# A nanobody interface on a VapC family toxin

A tryptophan, set in a helix with glutamates nearby, marks this site on a type II toxin-antitoxin system VapC family toxin from Gammaproteobacteria. The binder was a 116-residue nanobody (VHH). All structures and binding outcomes here were predictions, with no experimental measurements behind them.

Target sequence: MSHYLIDSHILIWWLSNAANLNTNIKQIIENQDNTIWVSVATIWEIGIKQNLGKLNISEDLLAAINDEDFKILRINEHHANYAAKLPLHHKDPFDRMLIAQATIENIPIISQDDIFHQYLPFPFLNNLGT

Starting nanobody: QVQLQESGGGLVQPGGSLRLSCAASGDVSTIKRVGWYRQSPGKQRELVATIGKSGWTLHVYSVKGRFTISRENAKNAWYLQMNSLKPEDTGVYYCHAALKGLRESWGQGTQVTVSS

Numbering is sequential along each chain and follows no antibody scheme. Toxin residues are marked "target", and all others belong to the nanobody. At the start, CDR1 faced target E30 and E68, CDR2 lay along the target loop around I57 and the helix bearing D67, and CDR3 reached target W14. Each candidate was built on, and compared with, the best design so far, called the working design.

## The CDR2 and CDR3 contacts

The first candidate was L58M+G101A+L102K. L58 had rested on target L55 and I57, the G101 backbone had hydrogen-bonded to target E30, and L102 had nestled against target W14, K26, Q27 and E30. For binding to the target, the combination was predicted to be strongly detrimental. M58 met target L15 and I57, A101 only grazed target Q32, and K102 lay against target E30 and N31, while K32 lost its salt bridge to target E30. Losing the leucine's hydrophobic contact with the tryptophan may have mattered, although no swap was isolated.

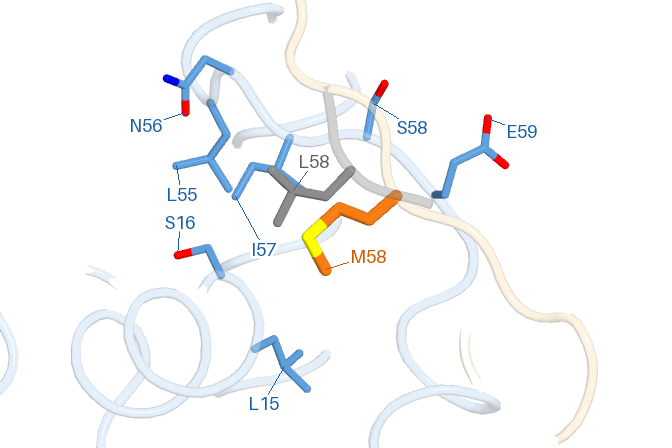
L58M is shown near target L15, L55 and I57, with the old side chain gray, the new one orange and target residues blue. Only one of the repeated predictions is pictured each time, with dashes for its possible hydrogen bonds; the description keeps to bonds found in a majority of the models.

In T50I+T57K+K100Y, T50 had only brushed target L15 and S16, T57 had hydrogen-bonded to target S58 through backbone and side chain, and K100 had grazed target E30. When these swaps were put into the binder, predicted affinity rose, and the candidate became the working design. I50 settled against target S16, K57 held target S58 through its backbone, and Y100 stayed peripheral. Y37 lost its hydrogen bond to target S16, and H96 its packing against target N17. A closer fit by the larger isoleucine was plausible, but the gain belonged to the set.

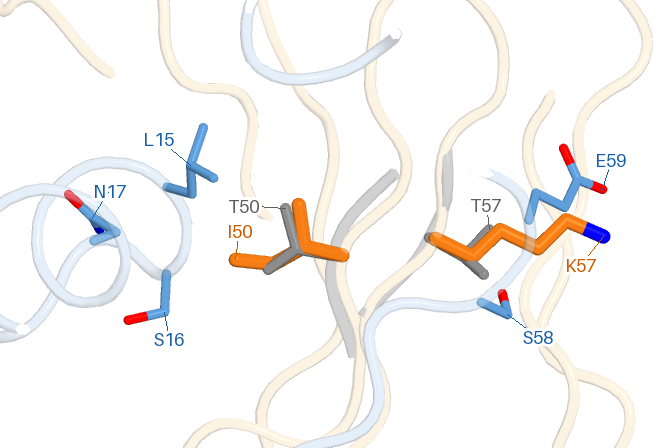
T57K and T50I are shown with target L15, S16, N17 and S58.

## The surface around target L15 and D67

R33G removed a CDR1 side chain that had formed a salt bridge with target E68. With this swap engineered in, the nanobody was modelled as a looser partner. G33 made no lasting contact. L58 gained contact with target S16, but K32 lost its bridge to target E68, and backbone pairing of K57 and H59 with the target loop lapsed. The arginine probably both complemented the acidic surface and steadied the binder's placement.

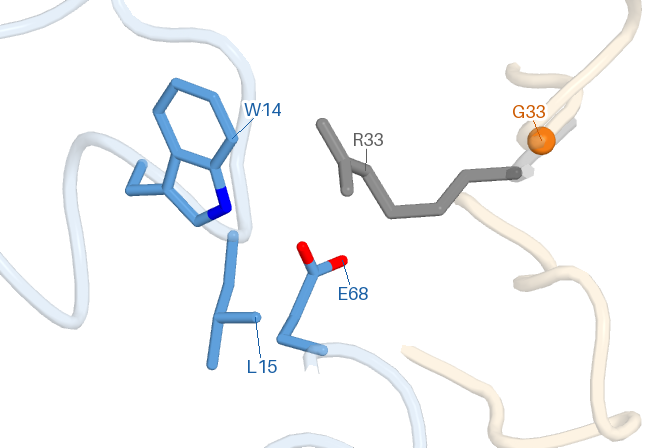
R33G is shown with target W14, L15 and E68.

W56M replaced a CDR2 tryptophan that had covered target L15, A63, A64 and D67 and hydrogen-bonded to that aspartate. The swap was computed to be highly detrimental to binding. M56 still reached the helix but lost target L15 and the hydrogen bond. Contacts were rearranged elsewhere, with I50 leaving target S16 and K32 leaving target E68. A flexible methionine apparently could not replace the indole's broad face and hydrogen-bond donor.

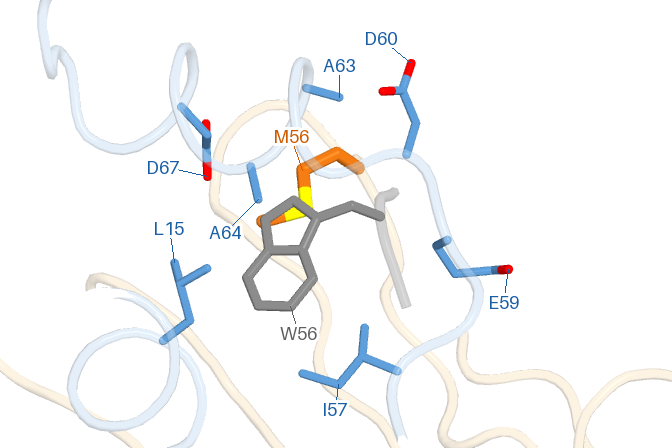
W56M is shown with target L15, A63, A64 and D67.

I50D changed the CDR2 residue that had leaned on target S16. When it was introduced, predicted affinity fell sharply. No reliable binding pose emerged, so contacts could not explain the result. One possibility was the cost of stripping water from a carboxylate where uncharged threonine and isoleucine had been accommodated.

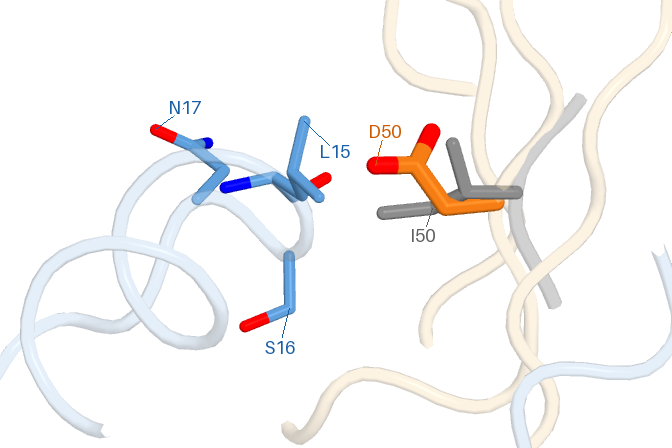
I50D is shown with target L15, S16 and N17.

S54N+L58F+L102F enlarged a serine that had hydrogen-bonded to target D67, a leucine on target I57 and the leucine beside target W14. So modified, the nanobody was expected to be a far looser partner. It could not be placed on the target with confidence. Crowding was conceivable, but could not be traced to any one swap.

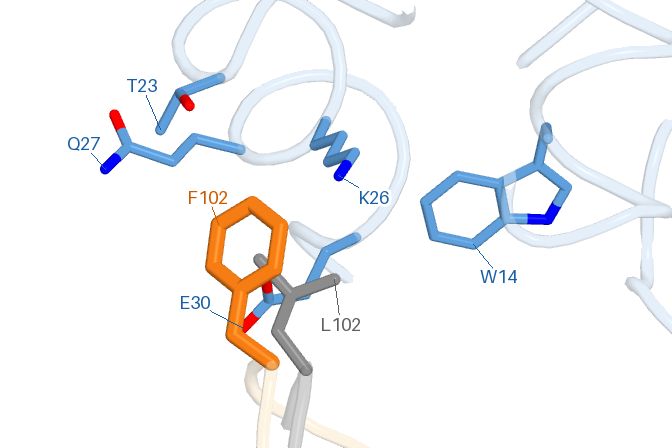
L102F is shown with target W14, K26, Q27 and E30.

R33M+I50Y+L102V altered the arginine paired with target E68, the isoleucine on target S16 and the leucine beside target W14. For predicted binding, the set was severely detrimental. The pose was again too uncertain to interpret. Loss of the positive charge may have contributed, as with R33G, as may the changed sizes at the other positions.

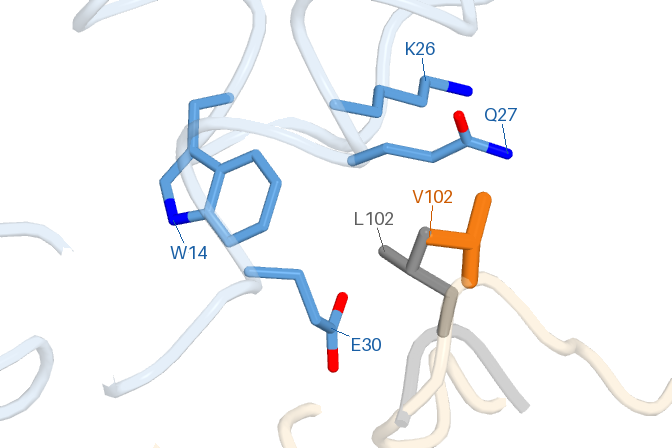
L102V is shown with target W14, K26, Q27 and E30.

## The target glutamates and the CDR2 face

Y100H exchanged a CDR3 residue that had only skimmed target E30. With histidine in place, predicted affinity held about level, and the working design kept Y100. H100 made the same glancing contact, suggesting that neither ring contributed much.

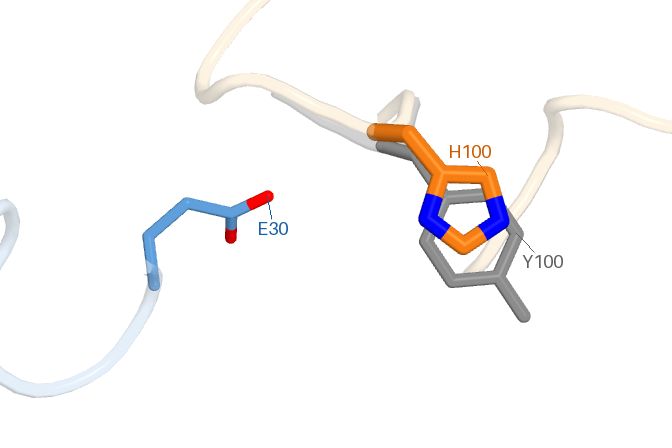
Y100H is shown with target E30.

K32R replaced the CDR1 lysine that had formed salt bridges with target E30 and E68. Engineered in, it made the nanobody a tighter predicted partner, and it was carried into the working design. R32 kept those bridges and also lay against target W14. Its neighbour R33 gained hydrogen bonds to the backbone of target W14 and L15, along with packing against the latter. The flat guanidinium group probably suited a spot where acids adjoin an aromatic ring, offering contact surface as well as charge.

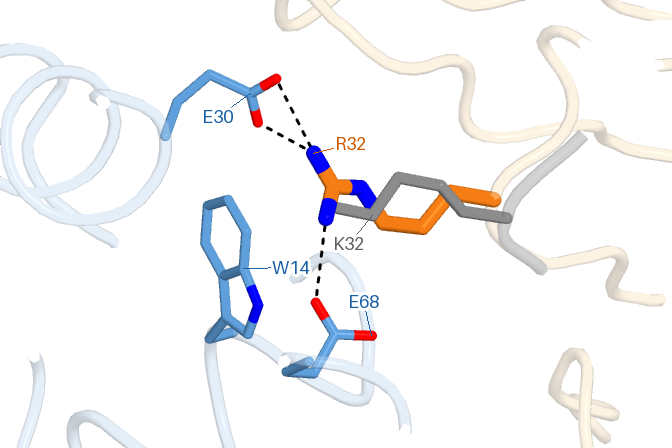
K32R is shown with target W14, E30 and E68.

I50F+W56F+L58W reworked CDR2, where I50 had touched target S16, W56 had spanned target L15 and the helix bearing D67, and L58 had touched target I57. The predicted effect on binding was strongly detrimental. No dependable pose was obtained. Added bulk at positions 50 and 58 and loss of the indole donor were possible causes that could not be separated.

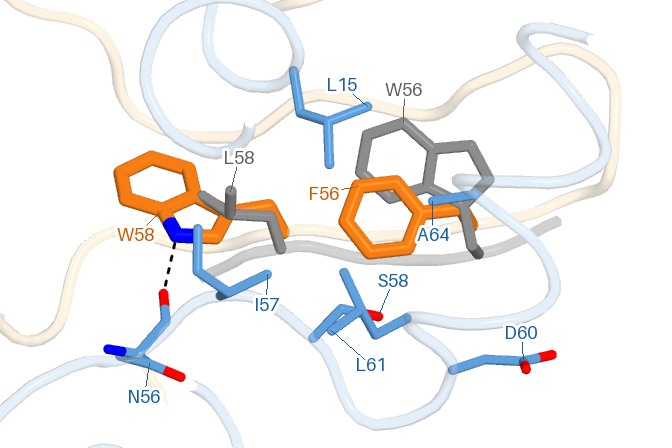
W56F and L58W are shown with target L15, I57, D60 and A64.

In R32Y+L58S+A98K, R32 had engaged target W14, E30 and E68, L58 had rested on target I57, and A98 in CDR3 had scarcely reached target N17. When these swaps were made, computed affinity dropped steeply. Y32 kept only faint contacts, L102 left target W14, and R33 lost a hydrogen bond to target N17. S58 hydrogen-bonded to the backbone of target N56 and I57, and K98 met target W14, but these additions apparently did not offset the losses, which included the salt bridges of R32.

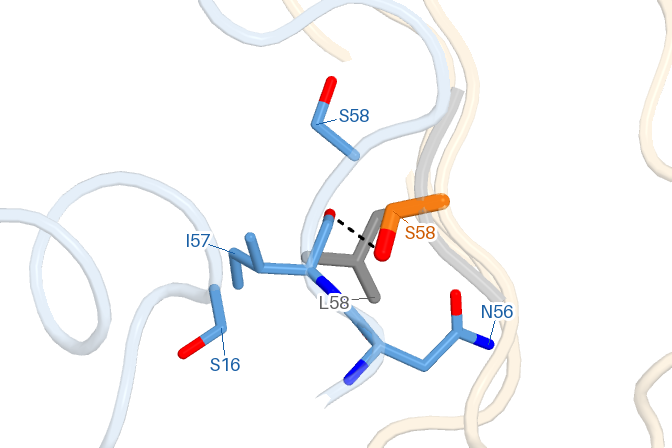
L58S is shown with target S16, N56, I57 and S58.

## CDR1 and CDR3 around target W14

G101S added a side chain to the glycine whose backbone had hydrogen-bonded to target E30. The resulting nanobody was modelled as a looser partner. S101 kept that bond, and CDR2 gained contacts with target I57 and D60, but R33 lost its hold on target L15. The local contacts did not explain the decline, though the loop may have needed glycine's conformational freedom.

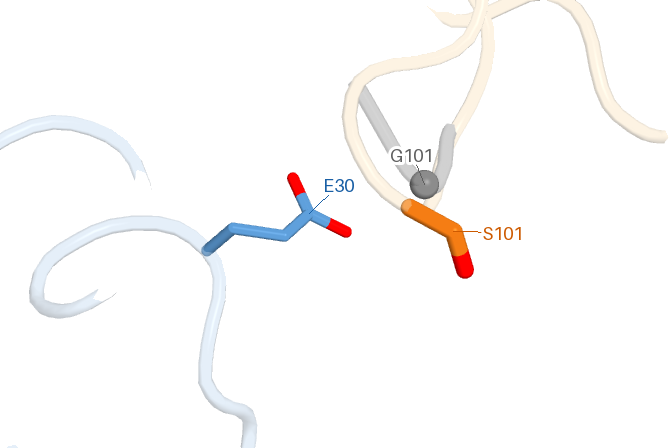
G101S is shown with target E30.

R32T shortened the side chain that had lain on target W14 and bridged target E30 and E68. For binding, the swap was predicted to be detrimental. T32 had no persistent contact, and R33 lost its packing on target L15 and its bond to target N17. Threonine presumably lacked the reach and charge shared by lysine and arginine.

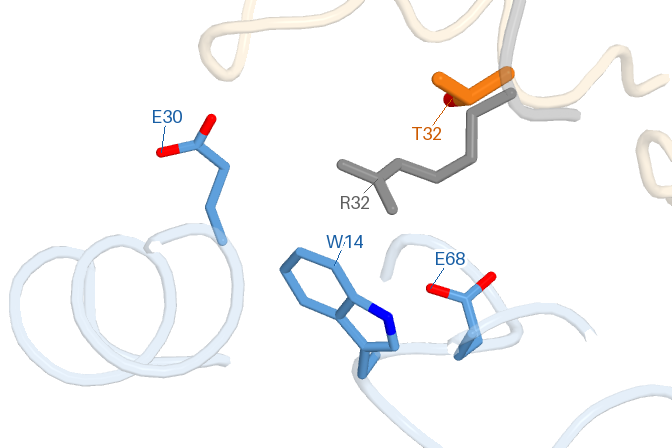
R32T is shown with target W14, E30 and E68.

S54G+W56Y+L102N replaced the CDR2 side chains that had hydrogen-bonded to target D67, along with the leucine against target W14. Once they were installed, predicted affinity fell greatly. The pose shifted, with G54 keeping a backbone bond to target D67, Y56 bonding to target E68, and N102 moving toward target T23. H59 gained backbone bonds to the target loop, but R32 lost its bridge to target E30. The new polar contacts seemed a poor substitute for the earlier fit.

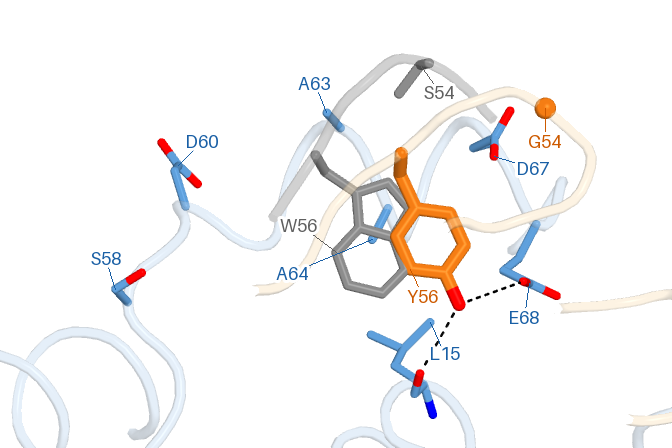
W56Y and S54G are shown with target L15, A64, D67 and E68.

R33G was then tried beside R32, where R33 had paired with target E68, leaned on target L15, and hydrogen-bonded to target N17 and the backbone of target W14 and L15. This nanobody was predicted to be a much looser partner. G33 retained none of those contacts, and R32 lost its bridge to target E30. The penalty exceeded that of the earlier R33G, probably because R33 now had more to lose.

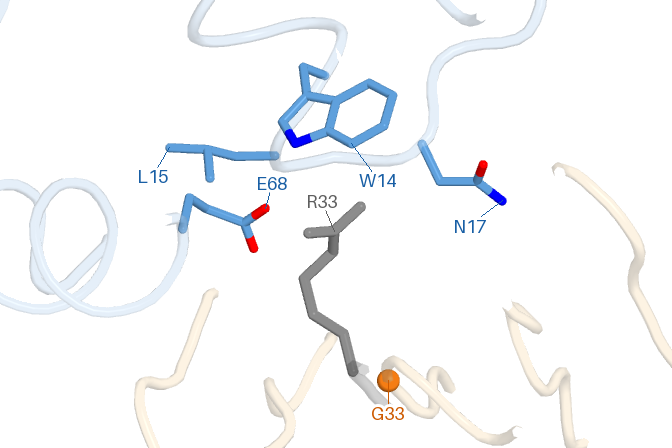
R33G is shown with target W14, L15, N17 and E68.

L102R changed the leucine seated among target W14, K26, Q27 and E30. The swap was computed to be very detrimental to binding. R102 engaged only target E30, by packing and a hydrogen bond to its backbone, while R32 lost target W14 and its bridge to target E30. As with the candidate containing L102K, this suggested that the spot called for a compact hydrophobic group despite the nearby acid.

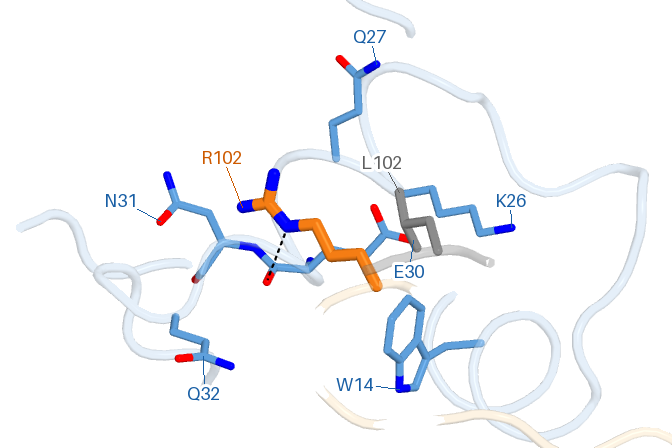
L102R is shown with target W14, K26, Q27 and E30.

A98G removed a methyl group that had lightly touched target N17. When it was put into the binder, predicted affinity was essentially unchanged, and the working design kept A98. G98 made no stable contact. R33 lost contacts with target L15 and N17, while W56, K57 and Y61 gained others at target I57, D60 and K54, respectively. These changes may have balanced out.

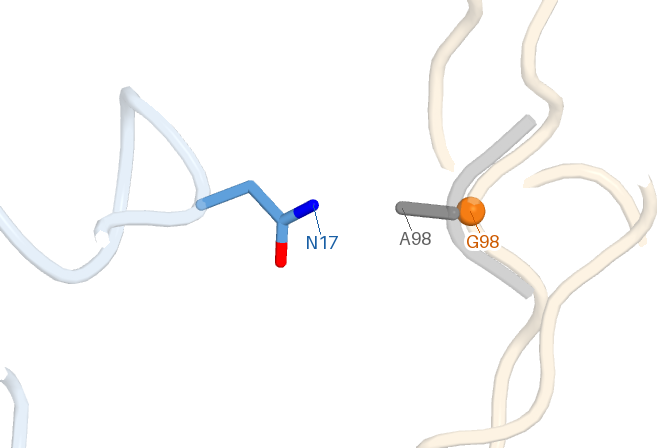
A98G is shown with target N17.

## The interface as a whole

The best design overall carried K32R+T50I+T57K+K100Y. It was predicted to bind better than the starting nanobody, and its interface was modelled with confidence.

Final nanobody: QVQLQESGGGLVQPGGSLRLSCAASGDVSTIRRVGWYRQSPGKQRELVAIIGKSGWKLHVYSVKGRFTISRENAKNAWYLQMNSLKPEDTGVYYCHAALYGLRESWGQGTQVTVSS

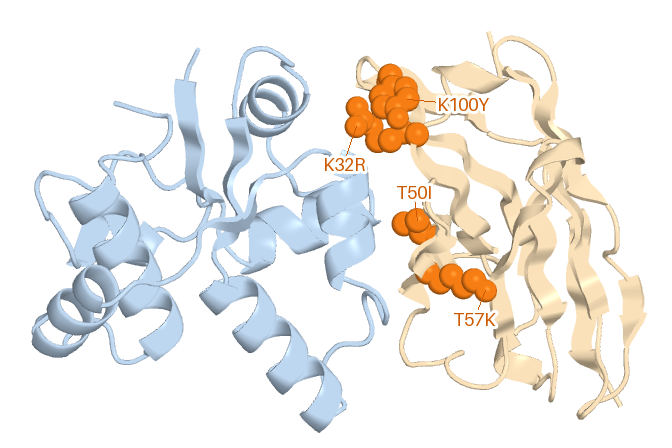
The final complex is shown with the target pale blue, the binder pale orange and the side chains of K32R+T50I+T57K+K100Y as orange spheres.

The predictions favored long, positively charged side chains at binder positions 32 and 33, with arginines serving target E30, E68, W14 and L15. They favored tryptophan at 56, spanning target L15 and the helix bearing D67, and leucine at 102 against target W14, preceded by glycine at 101. The best design also had isoleucine at 50 on target S16, serine at 54 bonded to target D67 and leucine at 58 on target I57, although alternatives at 54 and 58 were tested only in combinations. Positions 98 and 100 tolerated conservative swaps.

The predictions disfavored removing either CDR1 charge, introducing aspartate at 50 or a positive charge at 102, and replacing W56. Combinations that placed aromatic rings at 50 or 58 also fared poorly.